# Minibinder designs against a halobacterial UspA-related protein

The target is the universal stress protein UspA related nucleotide-binding protein from Halobacteria.

Target sequence: MEIWTKQIIVPVDSSEQSTKALTYAVEEEPDAELTLIHAYGLDAHAGRGAVVQPTSEAIDASEEQAKEVLAAAQDVAVDAGHDGTIETVAEVGDPEKVITAHAEDVDAVYIGSHGRKGTARVLLGSVAEKVVRRAPVPVTVVK

Starting binder: DKKRDLYLYIYVFATYLANPDEDHVTYSPERLEKFSEKEDEEEIIEKLFELFQKVIKNNPELKPVVFFLYKLVLEILKEN

Predicted structure:
Amino acid sequence: MEIWTKQIIVPVDSSEQSTKALTYAVEEEPDAELTLIHAYGLDAHAGRGAVVQPTSEAIDASEEQAKEVLAAAQDVAVDAGHDGTIETVAEVGDPEKVITAHAEDVDAVYIGSHGRKGTARVLLGSVAEKVVRRAPVPVTVVK
Amino acid sequence: DKKRDLYLYIYVFATYLANPDEDHVTYSPERLEKFSEKEDEEEIIEKLFELFQKVIKNNPELKPVVFFLYKLVLEILKEN
């Protein structure tokens, strides 16, 4: 008998590693309140000797790309059998800072490791490593 | 401060490598705080070396990676 519903975060970026982490999280916590987070940067227009500001078109394109990443991730969660709520968050910022800030409000984070084909289990990506060190809740790194 | 962060960084990597047959590793904030709670550098290094030996024992093929981590610890130790 569940008295409360677990809240979890899965950062996503369309990579194979983030998809593995999302699938694992859903298999472990199919009834959780799931928040899918995509942290992204704004494309800056490079100019010689000048401070470059993103245009409104570049901002809109970045937002639309982020929505596409999150929509694909939501499909992954549904296909993996997630029964709880699914919320999506697209936010501009450094991934580790965005993730750790949102982690303050949840019970756990599931994040993919960085790996290469043939030796995938030996490398830990910089975002995952920083989230592990900085998050105020348990972090599961999925290989 | 910077030394502590670097040792914690190595600890996270070594822990990640220690059990290659496992599909995941879970880190809790309490576990990480216990590792880095003091400036007793000798104790931190002893724990890292014990973990390095476990990585090599379980994963002999990772010996070159672990030797790099040993070297990294020694470089950090030289810093003031």

All structures and binding outcomes here are computed predictions, and none has been measured.

## L8->F and P20->R

With L8->F and P20->R, the binder is predicted to bind much more weakly than the starting design, which remains the parent. In the first helix, F8 lies against the target's R133 as leucine does. In the following loop, R20 forms a backbone hydrogen bond to target K143, which proline only grazes. However, binder Y16 loses its own backbone bond to K143, and binder F13 leaves target L124. The bulkier ring or the loss of a rigid proline may unsettle the helix, but their effects cannot be separated.

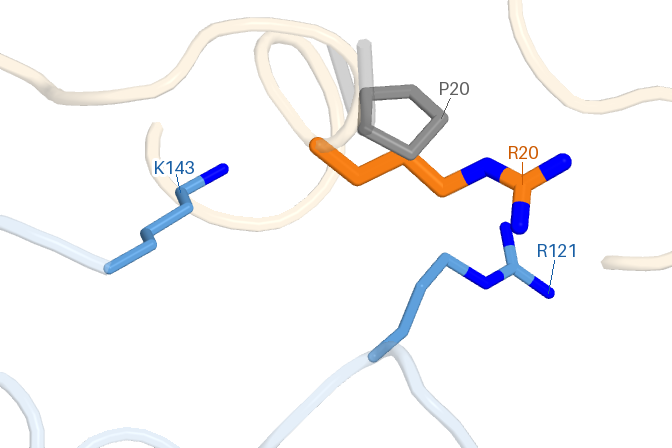
P20->R beside target R121 and K143, with the old side chain gray, the new one orange and target residues blue. Dashes in these pictures mark polar contacts in a single prediction; the discussion ignores those that don't recur across predictions.

## Y9->S, Y27->F and F68->Y

Together, Y9->S, Y27->F and F68->Y are expected to enhance affinity, and this design becomes the parent. Where Y9 rests on target E129, the smaller serine hydrogen-bonds to it and also touches R133. Binder D5 gains a salt bridge to that arginine. On the binder's strand, F27 keeps the contacts with target V132 and V141 and the backbone pairing with V139. Dropping the hydroxyl plausibly suits these nonpolar valines. Position 68, in the fourth helix, makes no lasting target contact with either side chain.

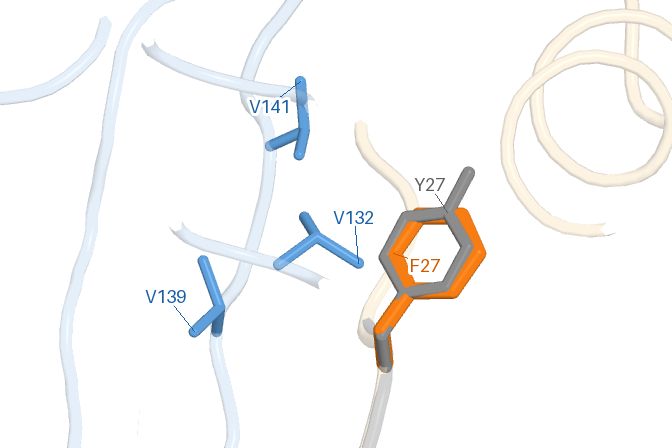
Y27->F among target V132, V139 and V141.

## D23->N and F27->L

Predicted binding weakens with D23->N and F27->L, so neither is kept. Loop residue 23 bonds to target K143 from backbone to backbone, and asparagine preserves this. L27 still pairs with target V139 and touches V132, but no longer reaches V141. Binder S28 picks up target P138, yet the smaller leucine probably leaves the space between the valines underfilled.

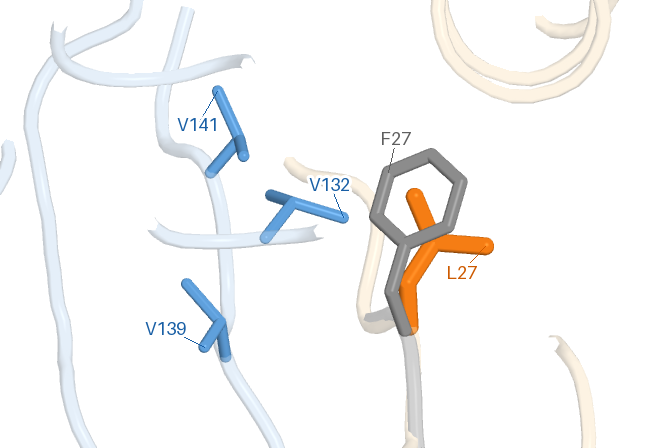
F27->L with target V132, V139 and V141.

## D23->G and P29->G

The pair D23->G and P29->G is expected to reduce affinity, and the parent stays. Even without a side chain, G23 maintains the backbone bond to target K143. The visible loss is in the binder's second helix, where P29 nestles against the target's P136, V137 and P138 and glycine has no stable contact. Removing that nonpolar ring is a likely cost, and both glycines may also loosen the backbone.

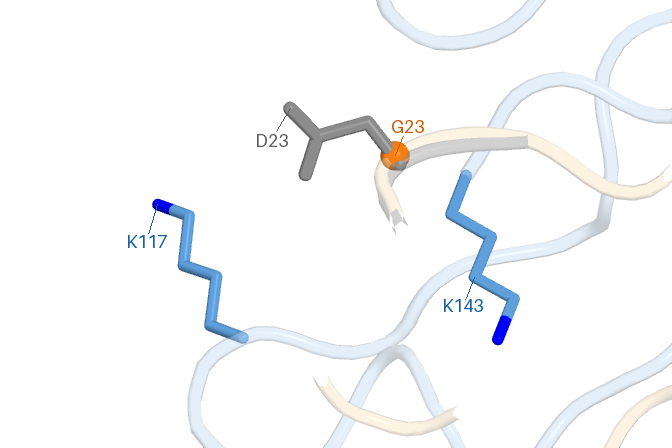
D23->G near target K117 and K143.

## D5->Y, Y16->I and P29->I

A design carrying D5->Y, Y16->I and P29->I is predicted to bind far more weakly and is set aside. In the parent's first helix, Y16 spreads across target S113, V122, L123, L124, V141 and K143, hydrogen-bonding to S113 and the L123 backbone. Isoleucine retains only the V141 contact and the backbone bond to K143, presumably because it lacks the reach and the hydroxyl.

Meanwhile, Y5 replaces the salt bridge to target R133 with simple contact, and I29 holds target P136 and V137 but misses P138. Binder S9 gains a hydrogen bond to R133, which does not make up for these losses.

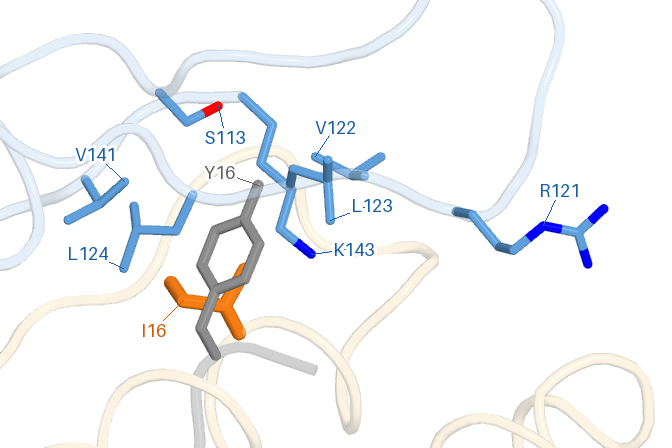
Y16->I amid target S113, R121, V122, L123, L124, V141 and K143.

## L8->S, E22->D and N59->H

Combining L8->S, E22->D and N59->H lowers predicted affinity, leaving the parent unchanged. Leucine can cover the nonpolar stem of target R133, whereas serine scarcely reaches it. The loop mutations alter little: residue 22 only brushes target K143 in either form, and H59 gives up a marginal contact with target R121. The shortened side chain at 8 is the most plausible cause.

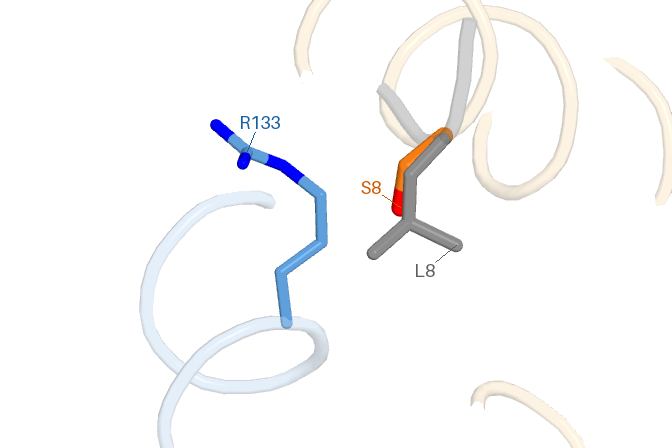
L8->S next to target R133.

## H24->N and F27->L

The binder is predicted to bind more weakly with H24->N and F27->L, and both are dropped. On the binder's strand, H24 hydrogen-bonds to the target's Y24 and lies against that residue, T140 and V142. Asparagine stays in contact with them but loses the hydrogen bond. L27 again falls short of target V141 while binder S28 gains P138. Both designs containing L27 have lower predicted affinity, so the asparagine's own share is uncertain.

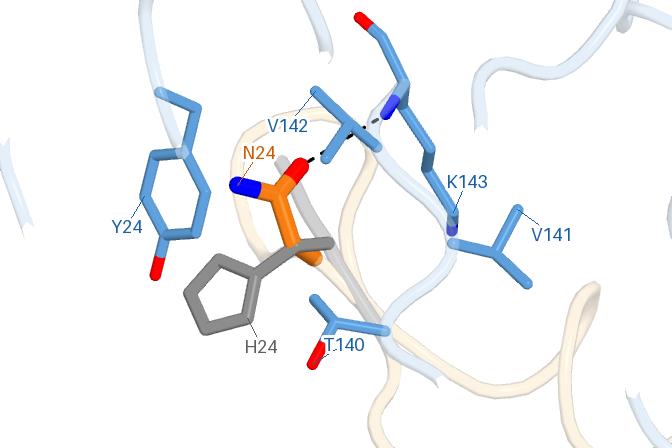
H24->N with target Y24, T140, V141, V142 and K143.

## F27->W and S28->I

Expected affinity falls sharply with F27->W and S28->I, so the parent is retained. This binder cannot be placed reliably on the target, leaving no new contacts to interpret. In the parent, F27 fits against target V132 and V141, and the adjacent loop residue S28 skims P138. Tryptophan may be too large for that space, or the branched isoleucine may strain the end of the strand.

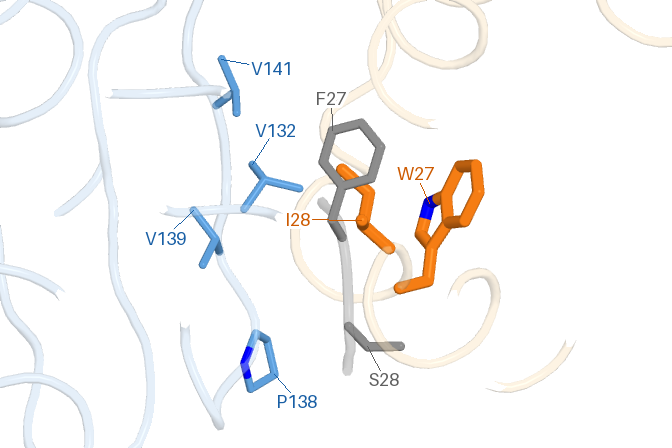
F27->W and S28->I laid onto the parent's pose, near target V132, P138, V139 and V141.

## V12->I, F13->N and D23->E

Tighter binding is predicted for V12->I, F13->N and D23->E, making this design the new parent. In the first helix, I12 meets target V132 and R133 as valine does, perhaps more snugly. F13 leans on target L124, while the smaller, polar N13 hydrogen-bonds to its backbone and touches L123. E23 preserves the backbone bond to target K143.

The binder's fourth helix also joins in, with V65 on target V122 and Y68 on L123, possibly because removing the ring at 13 makes room. Predicted affinity rises even though binder D5 loses its salt bridge and Y16 loses its hold on L123.

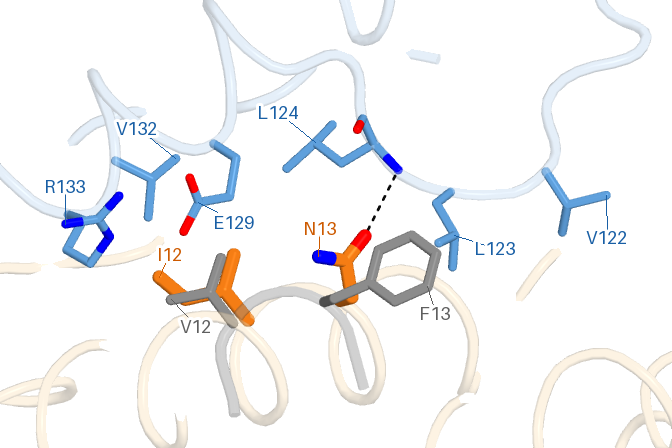
V12->I and F13->N facing target V122, L123, L124, E129, V132 and R133.

## P20->Y and S28->M

Adding P20->Y and S28->M is expected to enhance affinity further, and both are carried into the parent. Y20 lays its ring on target V122 and forms a backbone hydrogen bond to K143, while binder Y16 loses its equivalent bond. The same exchange occurs in the R20 design, which is predicted to bind much more weakly, so the nonpolar contact with V122 is the likelier benefit. M28 touches target P138 as the parent's serine does, but offers a longer, greasier surface.

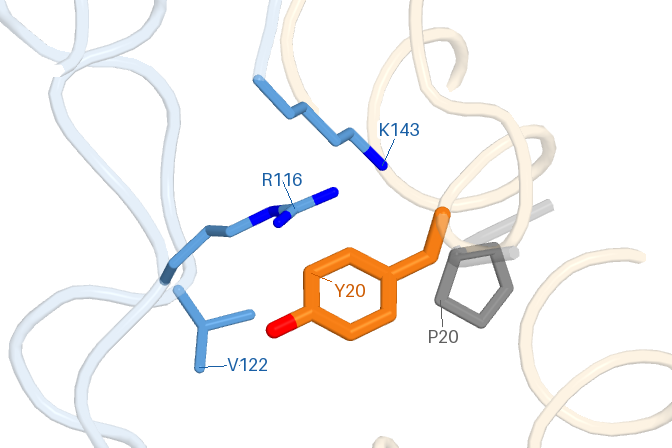
P20->Y beside target R116, V122 and K143.

## S9->M, E30->K and L32->I

Predicted affinity is essentially unchanged by S9->M, E30->K and L32->I, and the parent stands. M9 trades the hydrogen bond to target E129 for nonpolar contact, and binder I12 now reaches E129 too. In the second helix, residue 32 switches from target V132 to R133, while residue 30 has no persistent contact before or after. These positions seem tolerant, although gains and losses could be cancelling.

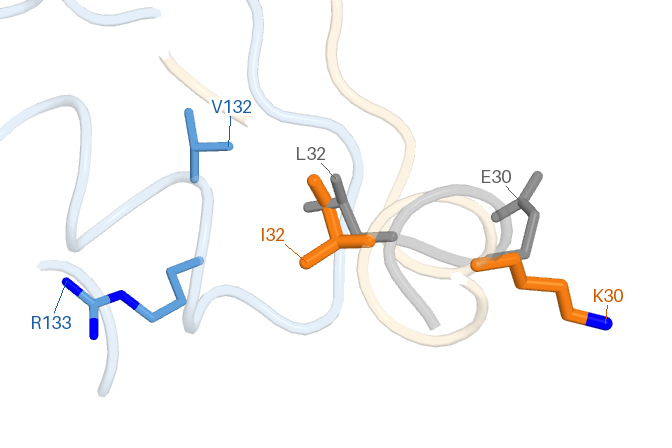
L32->I and E30->K with target V132 and R133.

## N13->W and F27->Y

The mutations N13->W and F27->Y are expected to reduce affinity and are not adopted. W13 covers target L123 and L124 but loses the hydrogen bond to the L124 backbone. Binder V65 and Y68 both leave L123, suggesting that the large ring crowds them out. Y27 makes the same contacts as phenylalanine, so these reveal no cost for its hydroxyl. New contacts of binder Y20 with target R121 and binder H24 with target T140 do not compensate.

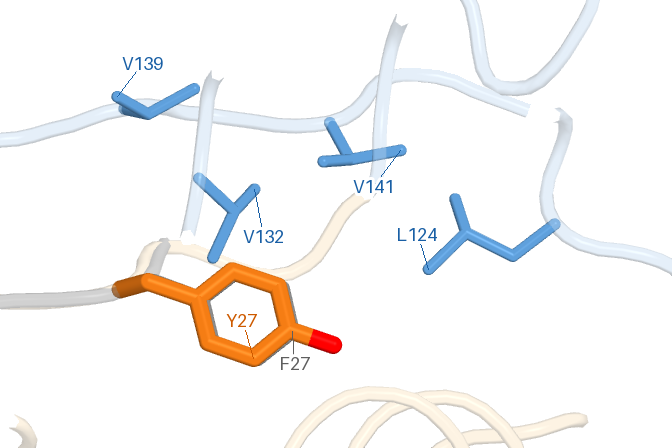
F27->Y near target L124, V132, V139 and V141.

## L8->A, I12->A and E33->W

With L8->A, I12->A and E33->W, predicted binding is far weaker, and the parent is kept. A8 hardly reaches target R133, and A12 touches R133 but loses V132. Binder L32 also leaves V132, and binder T26 no longer rests against target T140. Position 33, in the second helix, has no regular target contact either way. Binder D5 regains its salt bridge and binder Y16 and L17 meet target L123, but these seem poor substitutes for nonpolar bulk against the target's helix.

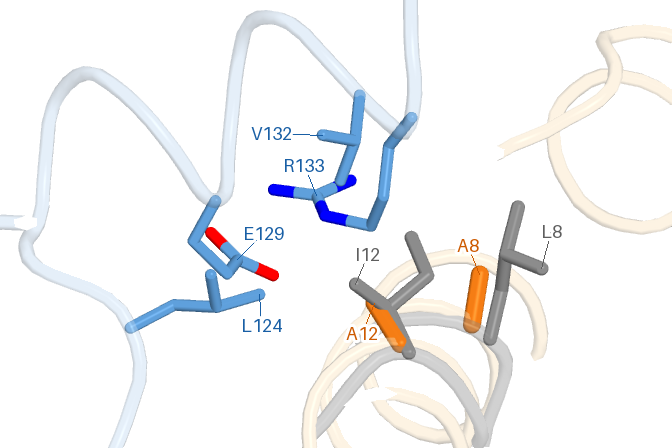
I12->A and L8->A opposite target L124, E129, V132 and R133.

## D5->E, P29->S and L74->E

A large drop in affinity is predicted for D5->E, P29->S and L74->E, so the design is discarded. The binder shifts on the target. S29 loses proline's contacts with target P136, V137 and P138, and E5 loses a faint contact with R133. Residue 74 does not engage the target in either form, though a charge replacing leucine could disturb the binder's fourth helix. Losing the proline may help explain the shift.

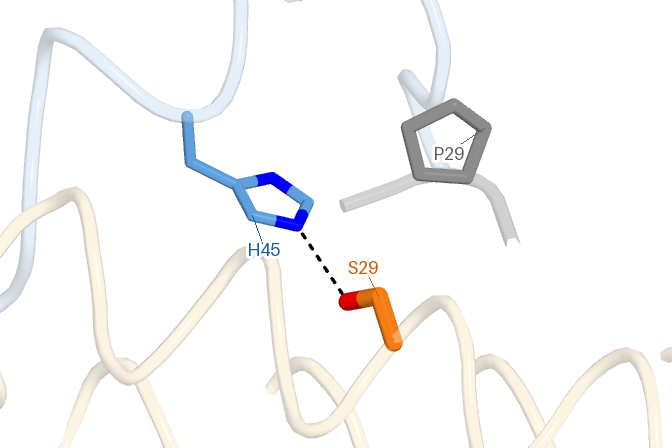
P29->S with the parent laid onto the new pose, and target H45 drawn.

## H24->T and P29->S

The design with H24->T and P29->S is predicted to bind much more weakly and does not replace the parent. No dependable binding arrangement emerges. In the parent, H24 holds the target's Y24 and V142 near one end of the strand, and P29 holds the target's P136 to P138 loop just beyond the other. Shrinking both may release the strand.

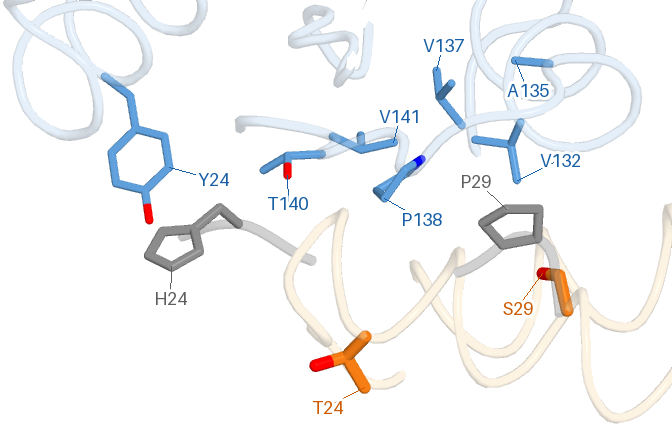
H24->T and P29->S laid onto the parent's pose, with target Y24, V132, A135, V137, P138, T140 and V141.

## P29->H and L69->I

P29->H with L69->I is expected to reduce affinity greatly, and the parent stays. The binder's placement is again too uncertain to read contacts from. In the parent, L69 in the fourth helix only grazes target L123, so losing P29 against target P136, V137 and P138 is the stronger suspect. Histidine has a ring, but is larger and more polar and does not constrain the backbone as proline does.

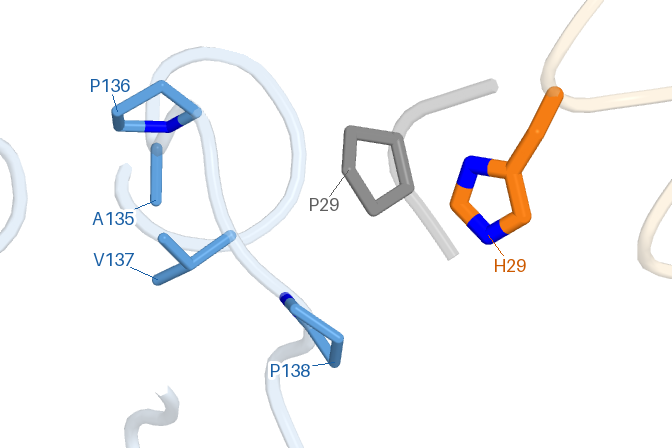
P29->H laid onto the parent's pose, beside target A135, P136, V137 and P138.

## The resulting binder

The best design carries Y9->S, V12->I, F13->N, P20->Y, D23->E, Y27->F, S28->M and F68->Y. It is predicted to bind far more tightly than the starting binder, with a confidently modelled interface.

Final sequence: DKKRDLYLSIYINATYLANYDEEHVTFMPERLEKFSEKEDEEEIIEKLFELFQKVIKNNPELKPVVFYLYKLVLEILKEN

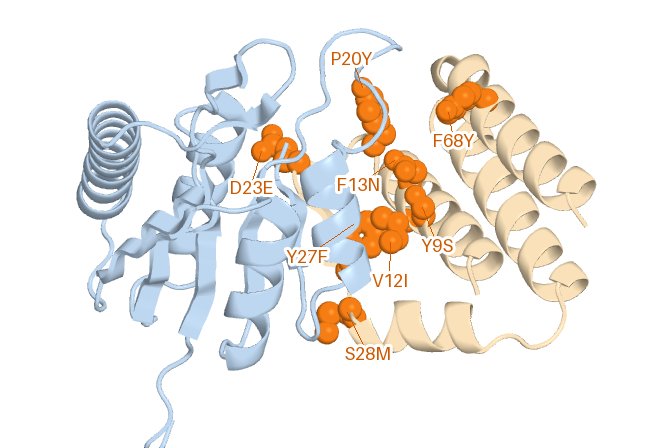
The final complex, with the target pale blue, the binder pale orange and side chains that differ from the start as orange spheres.

## What this target wants

The predictions favor a binder that pairs with the target's terminal strand, through backbone bonds from binder residues 23, 25 and 27 to target K143, V141 and V139. Binder H24 and T26 add hydrogen bonds to target Y24 and T140. Position 27 appears to suit phenylalanine, which spans target V132 and V141. Proline is favored at 29, against the target's P136 to P138 loop, as every design replacing it is predicted to bind more weakly.

Along the binder's first helix, the predictions favor medium aliphatic side chains at 8 and 12 against target R133 and V132, and a broad tyrosine at 16 against S113, L124, V141 and K143. A compact hydrogen-bonding residue at 13 reaches the target's L124 backbone and seems to leave room for binder V65 and Y68 at L123. Binder Y20 and M28 add nonpolar cover for target V122 and P138. Position 9 appears more tolerant, and the salt bridge from D5 dispensable.

The predictions argue against shrinking binder residues 8, 12, 16 or 24, placing a large ring at 8 or 13, and replacing F27 or P29. Because every mutation is tested alongside others, these preferences are inferences, best supported where several designs agree.